The target is 6-carboxy-5,6,7,8-tetrahydropterin synthase from Spirochaetota. The site is a largely helical surface that mixes charged and hydrophobic side chains.

Target sequence: MHSLMVKKDFIASHYLIGGDWGNESRPHAHRYVLELVLGGRTLNRHNYLVDIVEVEEVLTSLALRFKDKLLNELPEFEGQNPSIELFSRILCSAISERIAEVRISSLSVTLWENDSAWARYDISRE

The binder is a 114-residue nanobody (VHH) that starts as: QVQLVESGGGLVQAEGSLRLSCLVSGDVDFSLLLGWYRQAPGKQREFVARIFYSGRTKYADSVRGRFTISKDNSKKTLYLQMGSLQPEDTAVYYCRLFDFRSYWGQGTQVTVSS

Numbering runs sequentially along each chain, without an antibody scheme. All structures and binding effects described here are computed, not measured.

## Design 1

Q: What do R50H and R101V do to binding?

A: They are predicted to enhance it over the starting design. In CDR2, Arg50 forms a salt bridge with target Glu54 and a hydrogen bond to the backbone of target Arg98, whereas His50 only grazes the surface. In CDR3, Arg101 makes little contact and Val101 none that lasts. Binder Phe47 and Phe100 gain contact with target Ala100 and Pro75 respectively, while binder Leu32 leaves target Leu64. The shorter histidine may let its neighbours settle closer. Both mutations enter the running best.

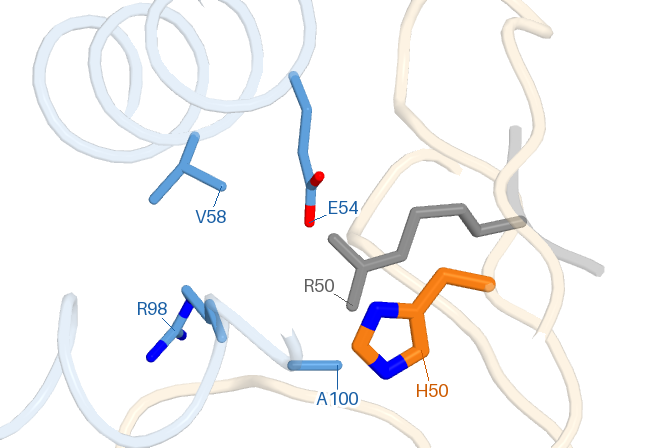
R50H, with the old side chain gray, the new one orange, and target Glu54, Val58, Arg98 and Ala100 blue. Each close-up shows one of several predicted models, with close polar atoms joined by dashes; the text follows the consensus of the predictions, so the two can differ.

## Design 2

Q: Is H50R with D99E an improvement or a regression over the running best?

A: A large predicted regression. Arg50 recovers its polar contacts, but binder Phe47 loses target Ala100. In CDR3, Glu99 keeps the aspartate's salt bridge to target Arg65 and its backbone hydrogen bond to target Arg98, which makes Arg50 the likelier cause.

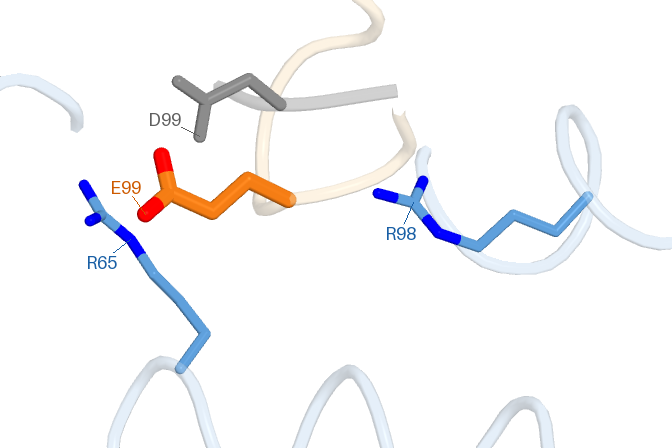
D99E beside target Arg65 and Arg98.

## Design 3

Q: Is the D99I variant likely to gain or lose affinity?

A: It is predicted to lose a great deal. Ile99 rests against target Arg65, as binder Phe100 now does, but the salt bridge and the backbone hydrogen bond to target Arg98 are gone. Isoleucine branches close to the main chain and may distort the loop.

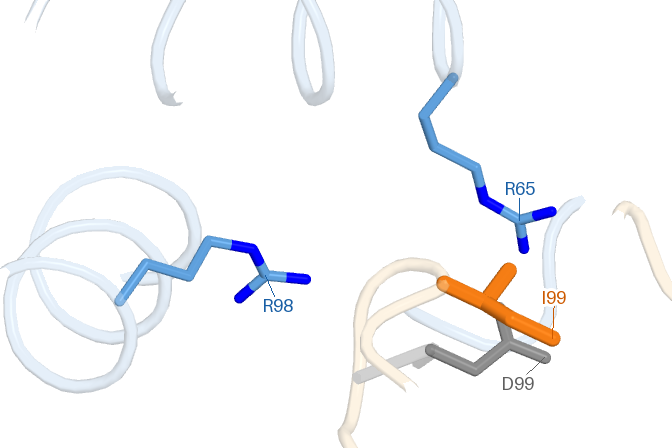
D99I beside target Arg65 and Arg98.

## Design 4

Q: Does R56K reduce the binder's affinity?

A: No, predicted affinity increases. Arg56 in CDR2 pairs with target Asp51 and lies against target Val53 and Glu57. Lys56 retains the positive charge but touches only Val53, so the contacts do not explain the gain. The mutation is carried forward.

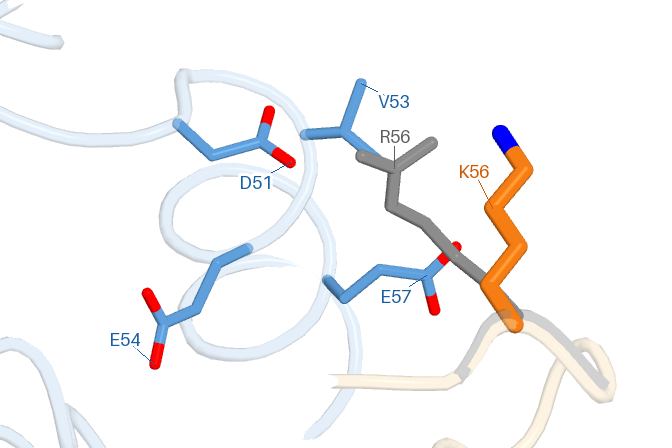
R56K with target Asp51, Val53, Glu54 and Glu57.

## Design 5

Q: How do F98N and F100N affect binding?

A: They are predicted to impair it severely. In CDR3, Phe98 lies against target Glu97 and Arg98, and Phe100 against target Pro75 and Glu76. With small polar asparagines at both positions, the binder cannot be placed reliably. Lost packing is a plausible cause, though neither mutation can be singled out.

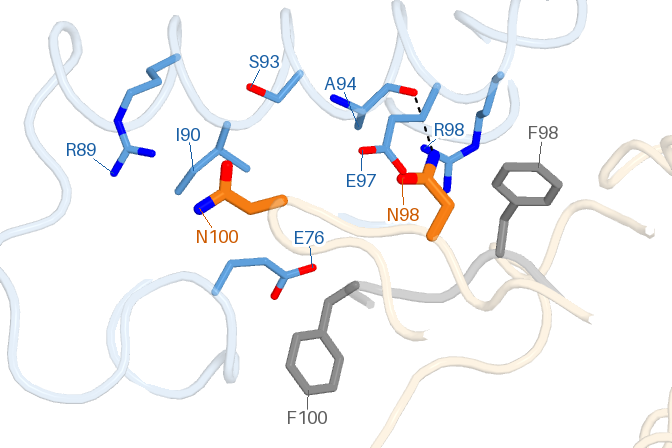
F98N and F100N near target Glu76, Ile90, Glu97 and Arg98.

## Design 6

Q: Do K56R, F98W and D99N amount to an improvement or a regression?

A: A large computed regression. Arg56 pairs with target Glu57, but the bulkier Trp98 loses target Glu97, and neutral Asn99 keeps its backbone hydrogen bond without the salt bridge to target Arg65. Binder Lys58 also loses a salt bridge to target Glu101. Any of these could contribute.

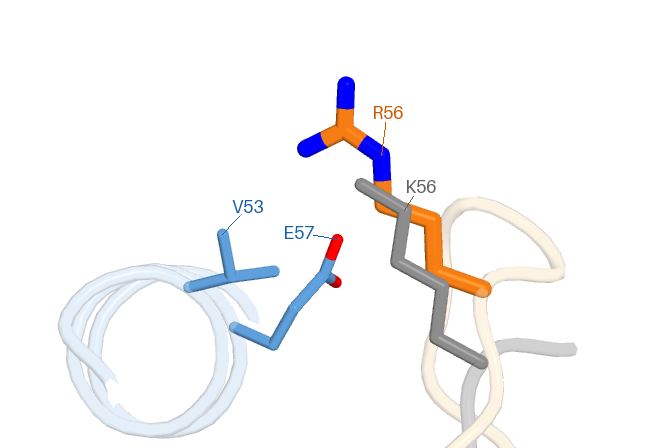
K56R beside target Val53 and Glu57.

## Design 7

Q: Are H50R and K56R together likely to raise or lower affinity?

A: They are expected to lower it sharply. Arg50 bonds to the backbone of target Arg98 and Arg56 pairs with target Glu57. Meanwhile, binder Phe47, Lys58 and Phe98 lose target Ala100, Glu101 and Glu97 respectively. The long arginines seem to make their contacts at the expense of others.

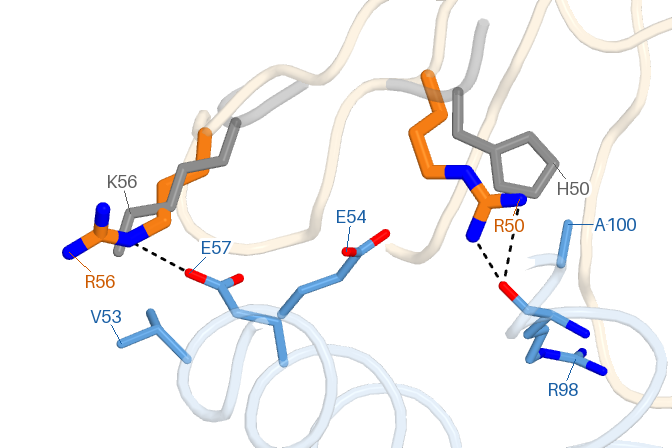
K56R and H50R with target Val53, Glu54, Glu57, Arg98 and Ala100.

## Design 8

Q: Do F52V, Y53T and S54W reduce affinity?

A: Yes, predicted affinity falls steeply. In CDR2, Phe52 covers target Glu54 and Glu57, Tyr53 brushes that same Glu57, and Ser54 hydrogen-bonds to it. The variant yields no dependable model of the complex. Removing two rings and replacing a small hydroxyl with a bulky indole probably spoils the loop's fit.

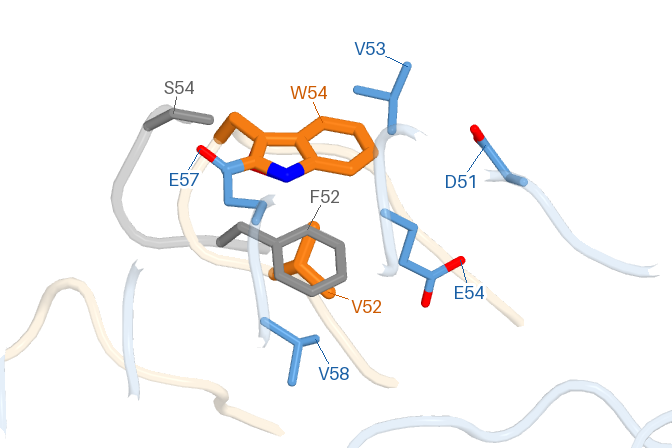
F52V and S54W near target Glu54, Glu57 and Val58.

## Design 9

Q: What does H50R alone do to binding?

A: It greatly impairs modelled binding. His50 sits lightly against target Arg98 and Ala100, and with arginine there the binder's position becomes uncertain. This isolates Arg50 as unfavorable, perhaps because the space suits a more compact residue.

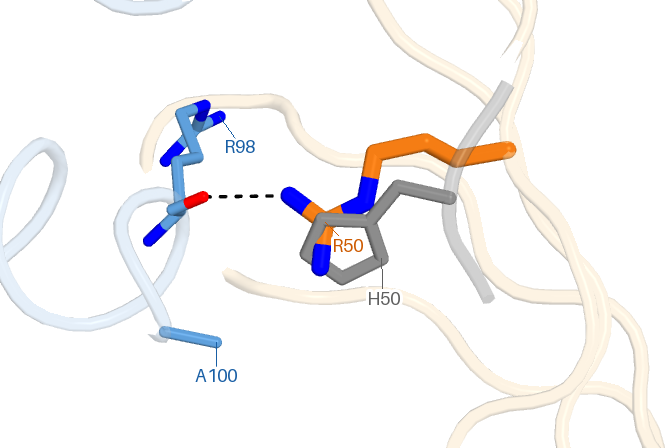
H50R beside target Arg98 and Ala100.

## Design 10

Q: Is the variant with S54T, F98A and D99S an improvement or a regression?

A: A large predicted regression, with no trustworthy placement on the target. Binder Ser54 bonds to target Glu57, while binder Phe98 and Asp99 between them engage target Glu97, Arg98 and Arg65. Disturbing both loops at once may remove too much support.

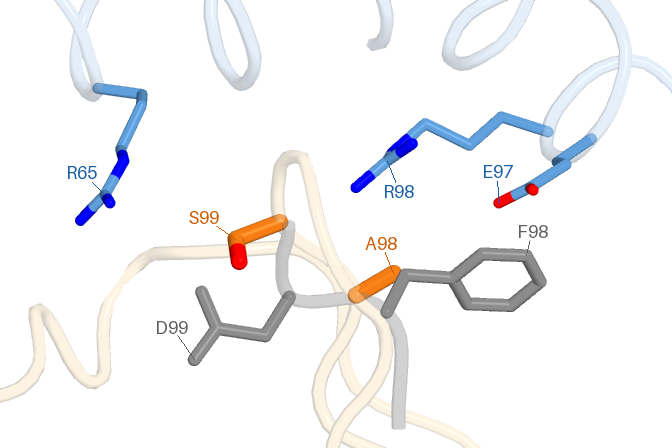
D99S and F98A with target Arg65, Glu97 and Arg98.

## Design 11

Q: Is the F100V variant likely to gain or lose affinity?

A: It is predicted to lose affinity. Val100 touches target Pro75 and Glu76 just as the phenylalanine does, so the contacts offer no explanation. A side chain branched near the backbone may suit this loop poorly.

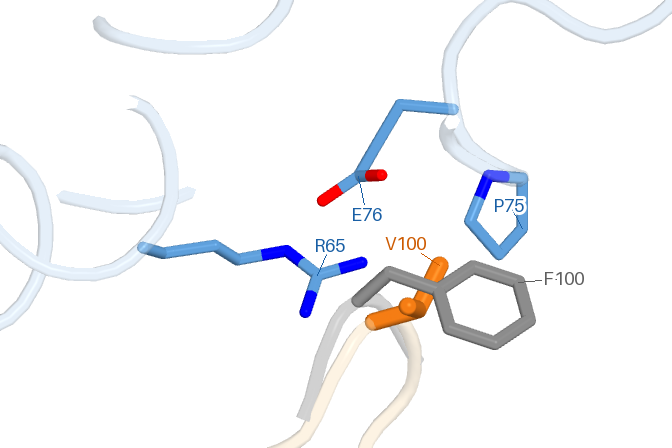
F100V with target Arg65, Pro75 and Glu76.

## Design 12

Q: Do H50R, K56R and F100Y reduce affinity?

A: Yes, computed affinity drops greatly. The arginines form salt bridges with target Glu54 and Asp51, but binder Tyr100, Phe47 and Lys58 lose target Pro75, Ala100 and Glu101 respectively. The same arginine pair fares badly in Design 7, so the tyrosine need not be responsible.

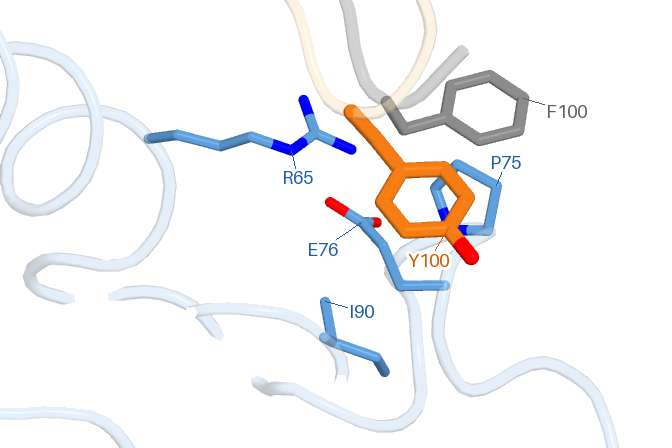
F100Y with target Arg65, Pro75, Glu76 and Ile90.

## Design 13

Q: What does D99L do to binding?

A: It leaves predicted binding about unchanged. Leu99 gives up the salt bridge to target Arg65 but, unlike isoleucine, preserves the backbone hydrogen bond to target Arg98. This suggests that backbone geometry matters more than charge here. The running best keeps Asp99.

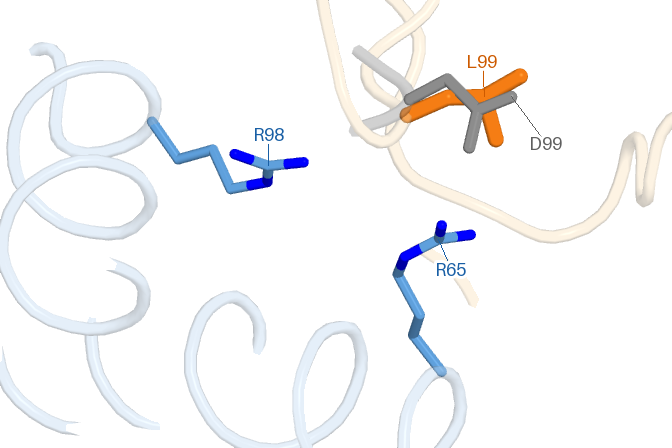
D99L beside target Arg65 and Arg98.

## Design 14

Q: Is F98R an improvement or a regression over the running best?

A: A large predicted regression, and no clear binding arrangement emerges. Binder Phe98 lies against target Glu97 and Arg98. An arginine would remove that aromatic surface and could be repelled by the target's own arginine.

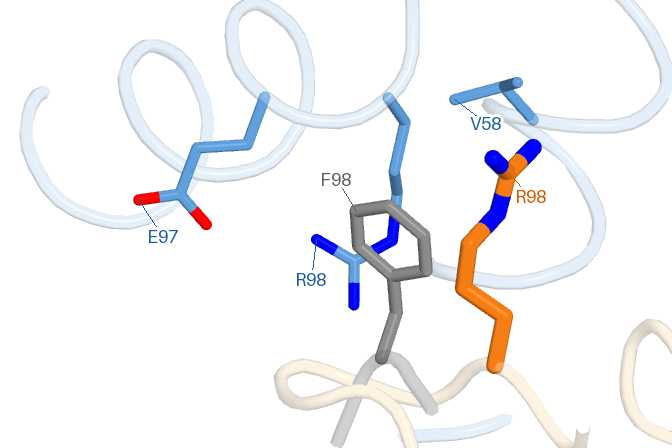
F98R with target Val58, Glu97 and Arg98.

## Design 15

Q: Are D29Q, D99E and F100S likely to raise or lower affinity?

A: They are predicted to raise it. In CDR1, Asp29 has no stable partner, whereas Gln29 hydrogen-bonds to target Arg65. The longer Glu99 keeps the aspartate's bonds and adds packing against that arginine, and Ser100 still touches target Pro75 and Glu76. Binder Leu32 gains target Leu64 and Arg65, although binder Lys58 loses target Glu101. A closer fit around Arg65 may explain the gain, but no single mutation can take the credit. All three join the running best.

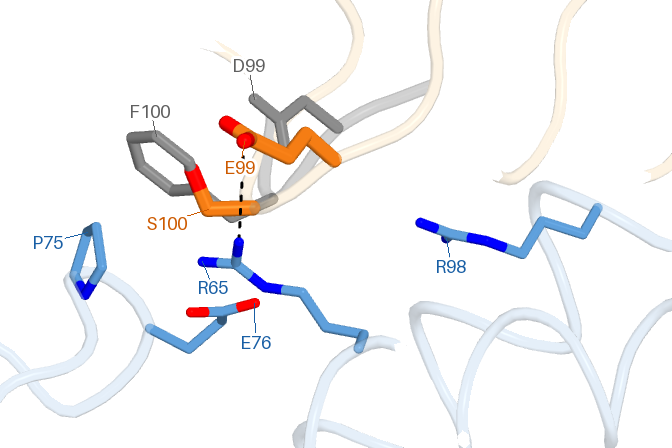
D99E and F100S with target Arg65, Pro75, Glu76 and Arg98.

## Design 16

Q: Does S100Y reduce affinity?

A: No, predicted affinity holds about steady. Tyr100 meets target Pro75 and Glu76 as serine does, while binder Glu99 loses its packing against target Arg65. A ring seems to bring no net benefit, and Ser100 stays.

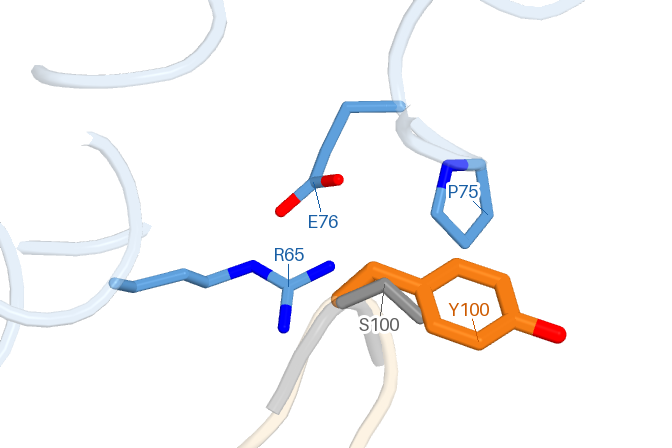
S100Y with target Arg65, Pro75 and Glu76.

## Design 17

Q: How do F52L, S54R and R96K affect binding?

A: They are predicted to impair it badly. In the running best, Phe52 covers target Glu54, Glu57 and Val58, binder Ser54 bonds to target Glu57, and Arg96 in CDR3 pairs with target Glu97. The variant cannot be positioned with confidence, so which change matters most is unclear.

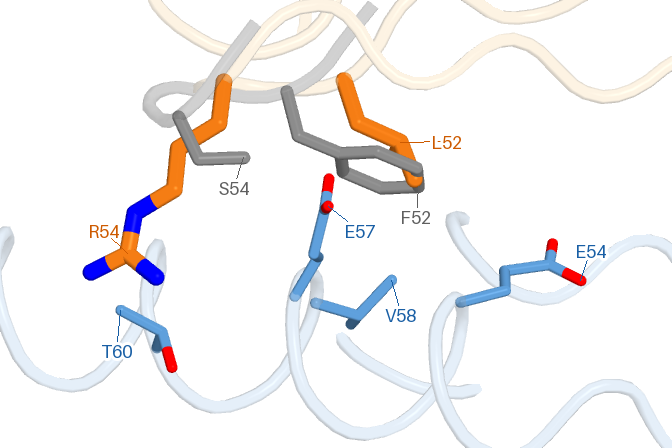
F52L and S54R with target Glu54, Glu57, Val58 and Thr60.

## Design 18

Q: Is F52K an improvement or a regression?

A: A large computed regression, with no reliable bound structure. The flat ring of Phe52 rests on the target helix at Glu54, Glu57 and Val58. Lysine might seem a match for the glutamates, but this patch apparently favors packing over an opposite charge.

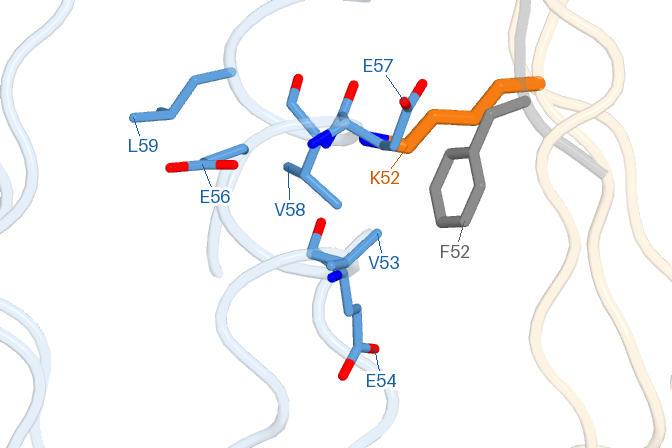
F52K laid onto the earlier design's pose, near target Glu54, Glu57 and Val58.

## Design 19

Q: Is the variant with F52L, K58D and F98Y likely to gain or lose affinity?

A: It is predicted to lose heavily, and its placement is unresolved. Lys58 in CDR2 pairs with target Glu54 and touches target Ala100, so aspartate there could be repelled by the glutamate. The other mutations alter the side chains that meet target Val58 and Arg98, and their effects cannot be separated.

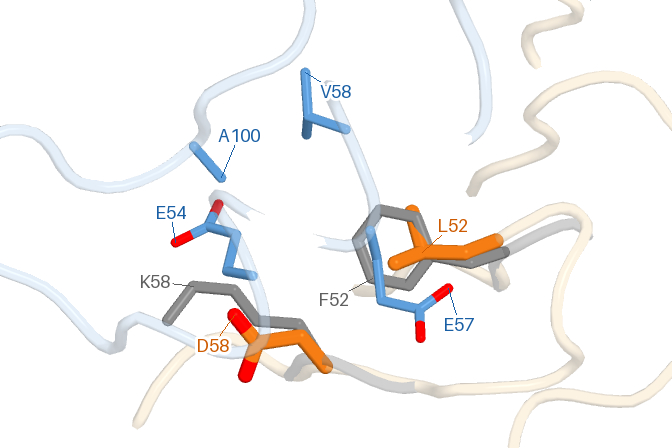
F52L and K58D laid onto the earlier design's pose, with target Glu54, Glu57, Val58 and Ala100.

## The final design and what the target favors

The best overall is Design 15, which carries D29Q, R50H, R56K, D99E, F100S and R101V. It is predicted to bind far better than the start, and its interface is modelled with confidence.

Final sequence: QVQLVESGGGLVQAEGSLRLSCLVSGDVQFSLLLGWYRQAPGKQREFVAHIFYSGKTKYADSVRGRFTISKDNSKKTLYLQMGSLQPEDTAVYYCRLFESVSYWGQGTQVTVSS

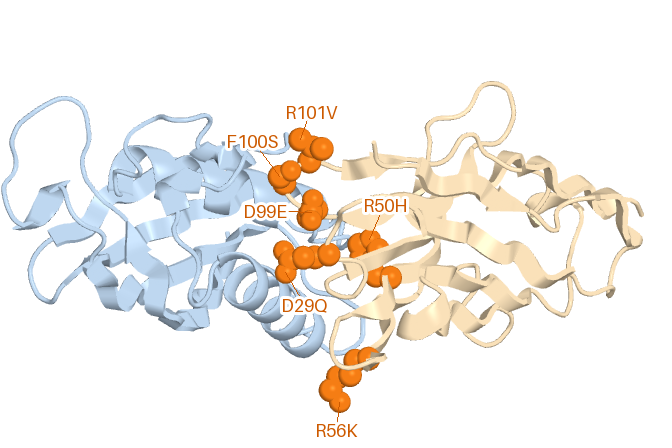
The final complex, with the target pale blue, the binder pale orange and side chains that differ from the start as orange spheres.

The predictions favor phenylalanine at binder positions 52 and 98, one against target Glu54, Glu57 and Val58, the other against target Arg98. Around these rings, binder Lys58 and Arg96 supply positive charges for target Glu54 and Glu97, and the small binder Ser54 offers a hydrogen bond to target Glu57, although none of these three is tested alone.

Target Arg65 is best served by the combination of binder Gln29, Leu32 and Glu99. Position 99 tolerates leucine, and its backbone hydrogen bond to target Arg98 appears worth preserving. Binder position 100 accepts serine or an aromatic residue, while histidine at 50 and lysine at 56 are each preferred to arginine.

The predictions argue against replacing either central phenylalanine with a positive residue, and against isoleucine at 99 or valine at 100. They also show that an added salt bridge is no guarantee of a gain on this target, especially when neighbouring contacts are lost along the way.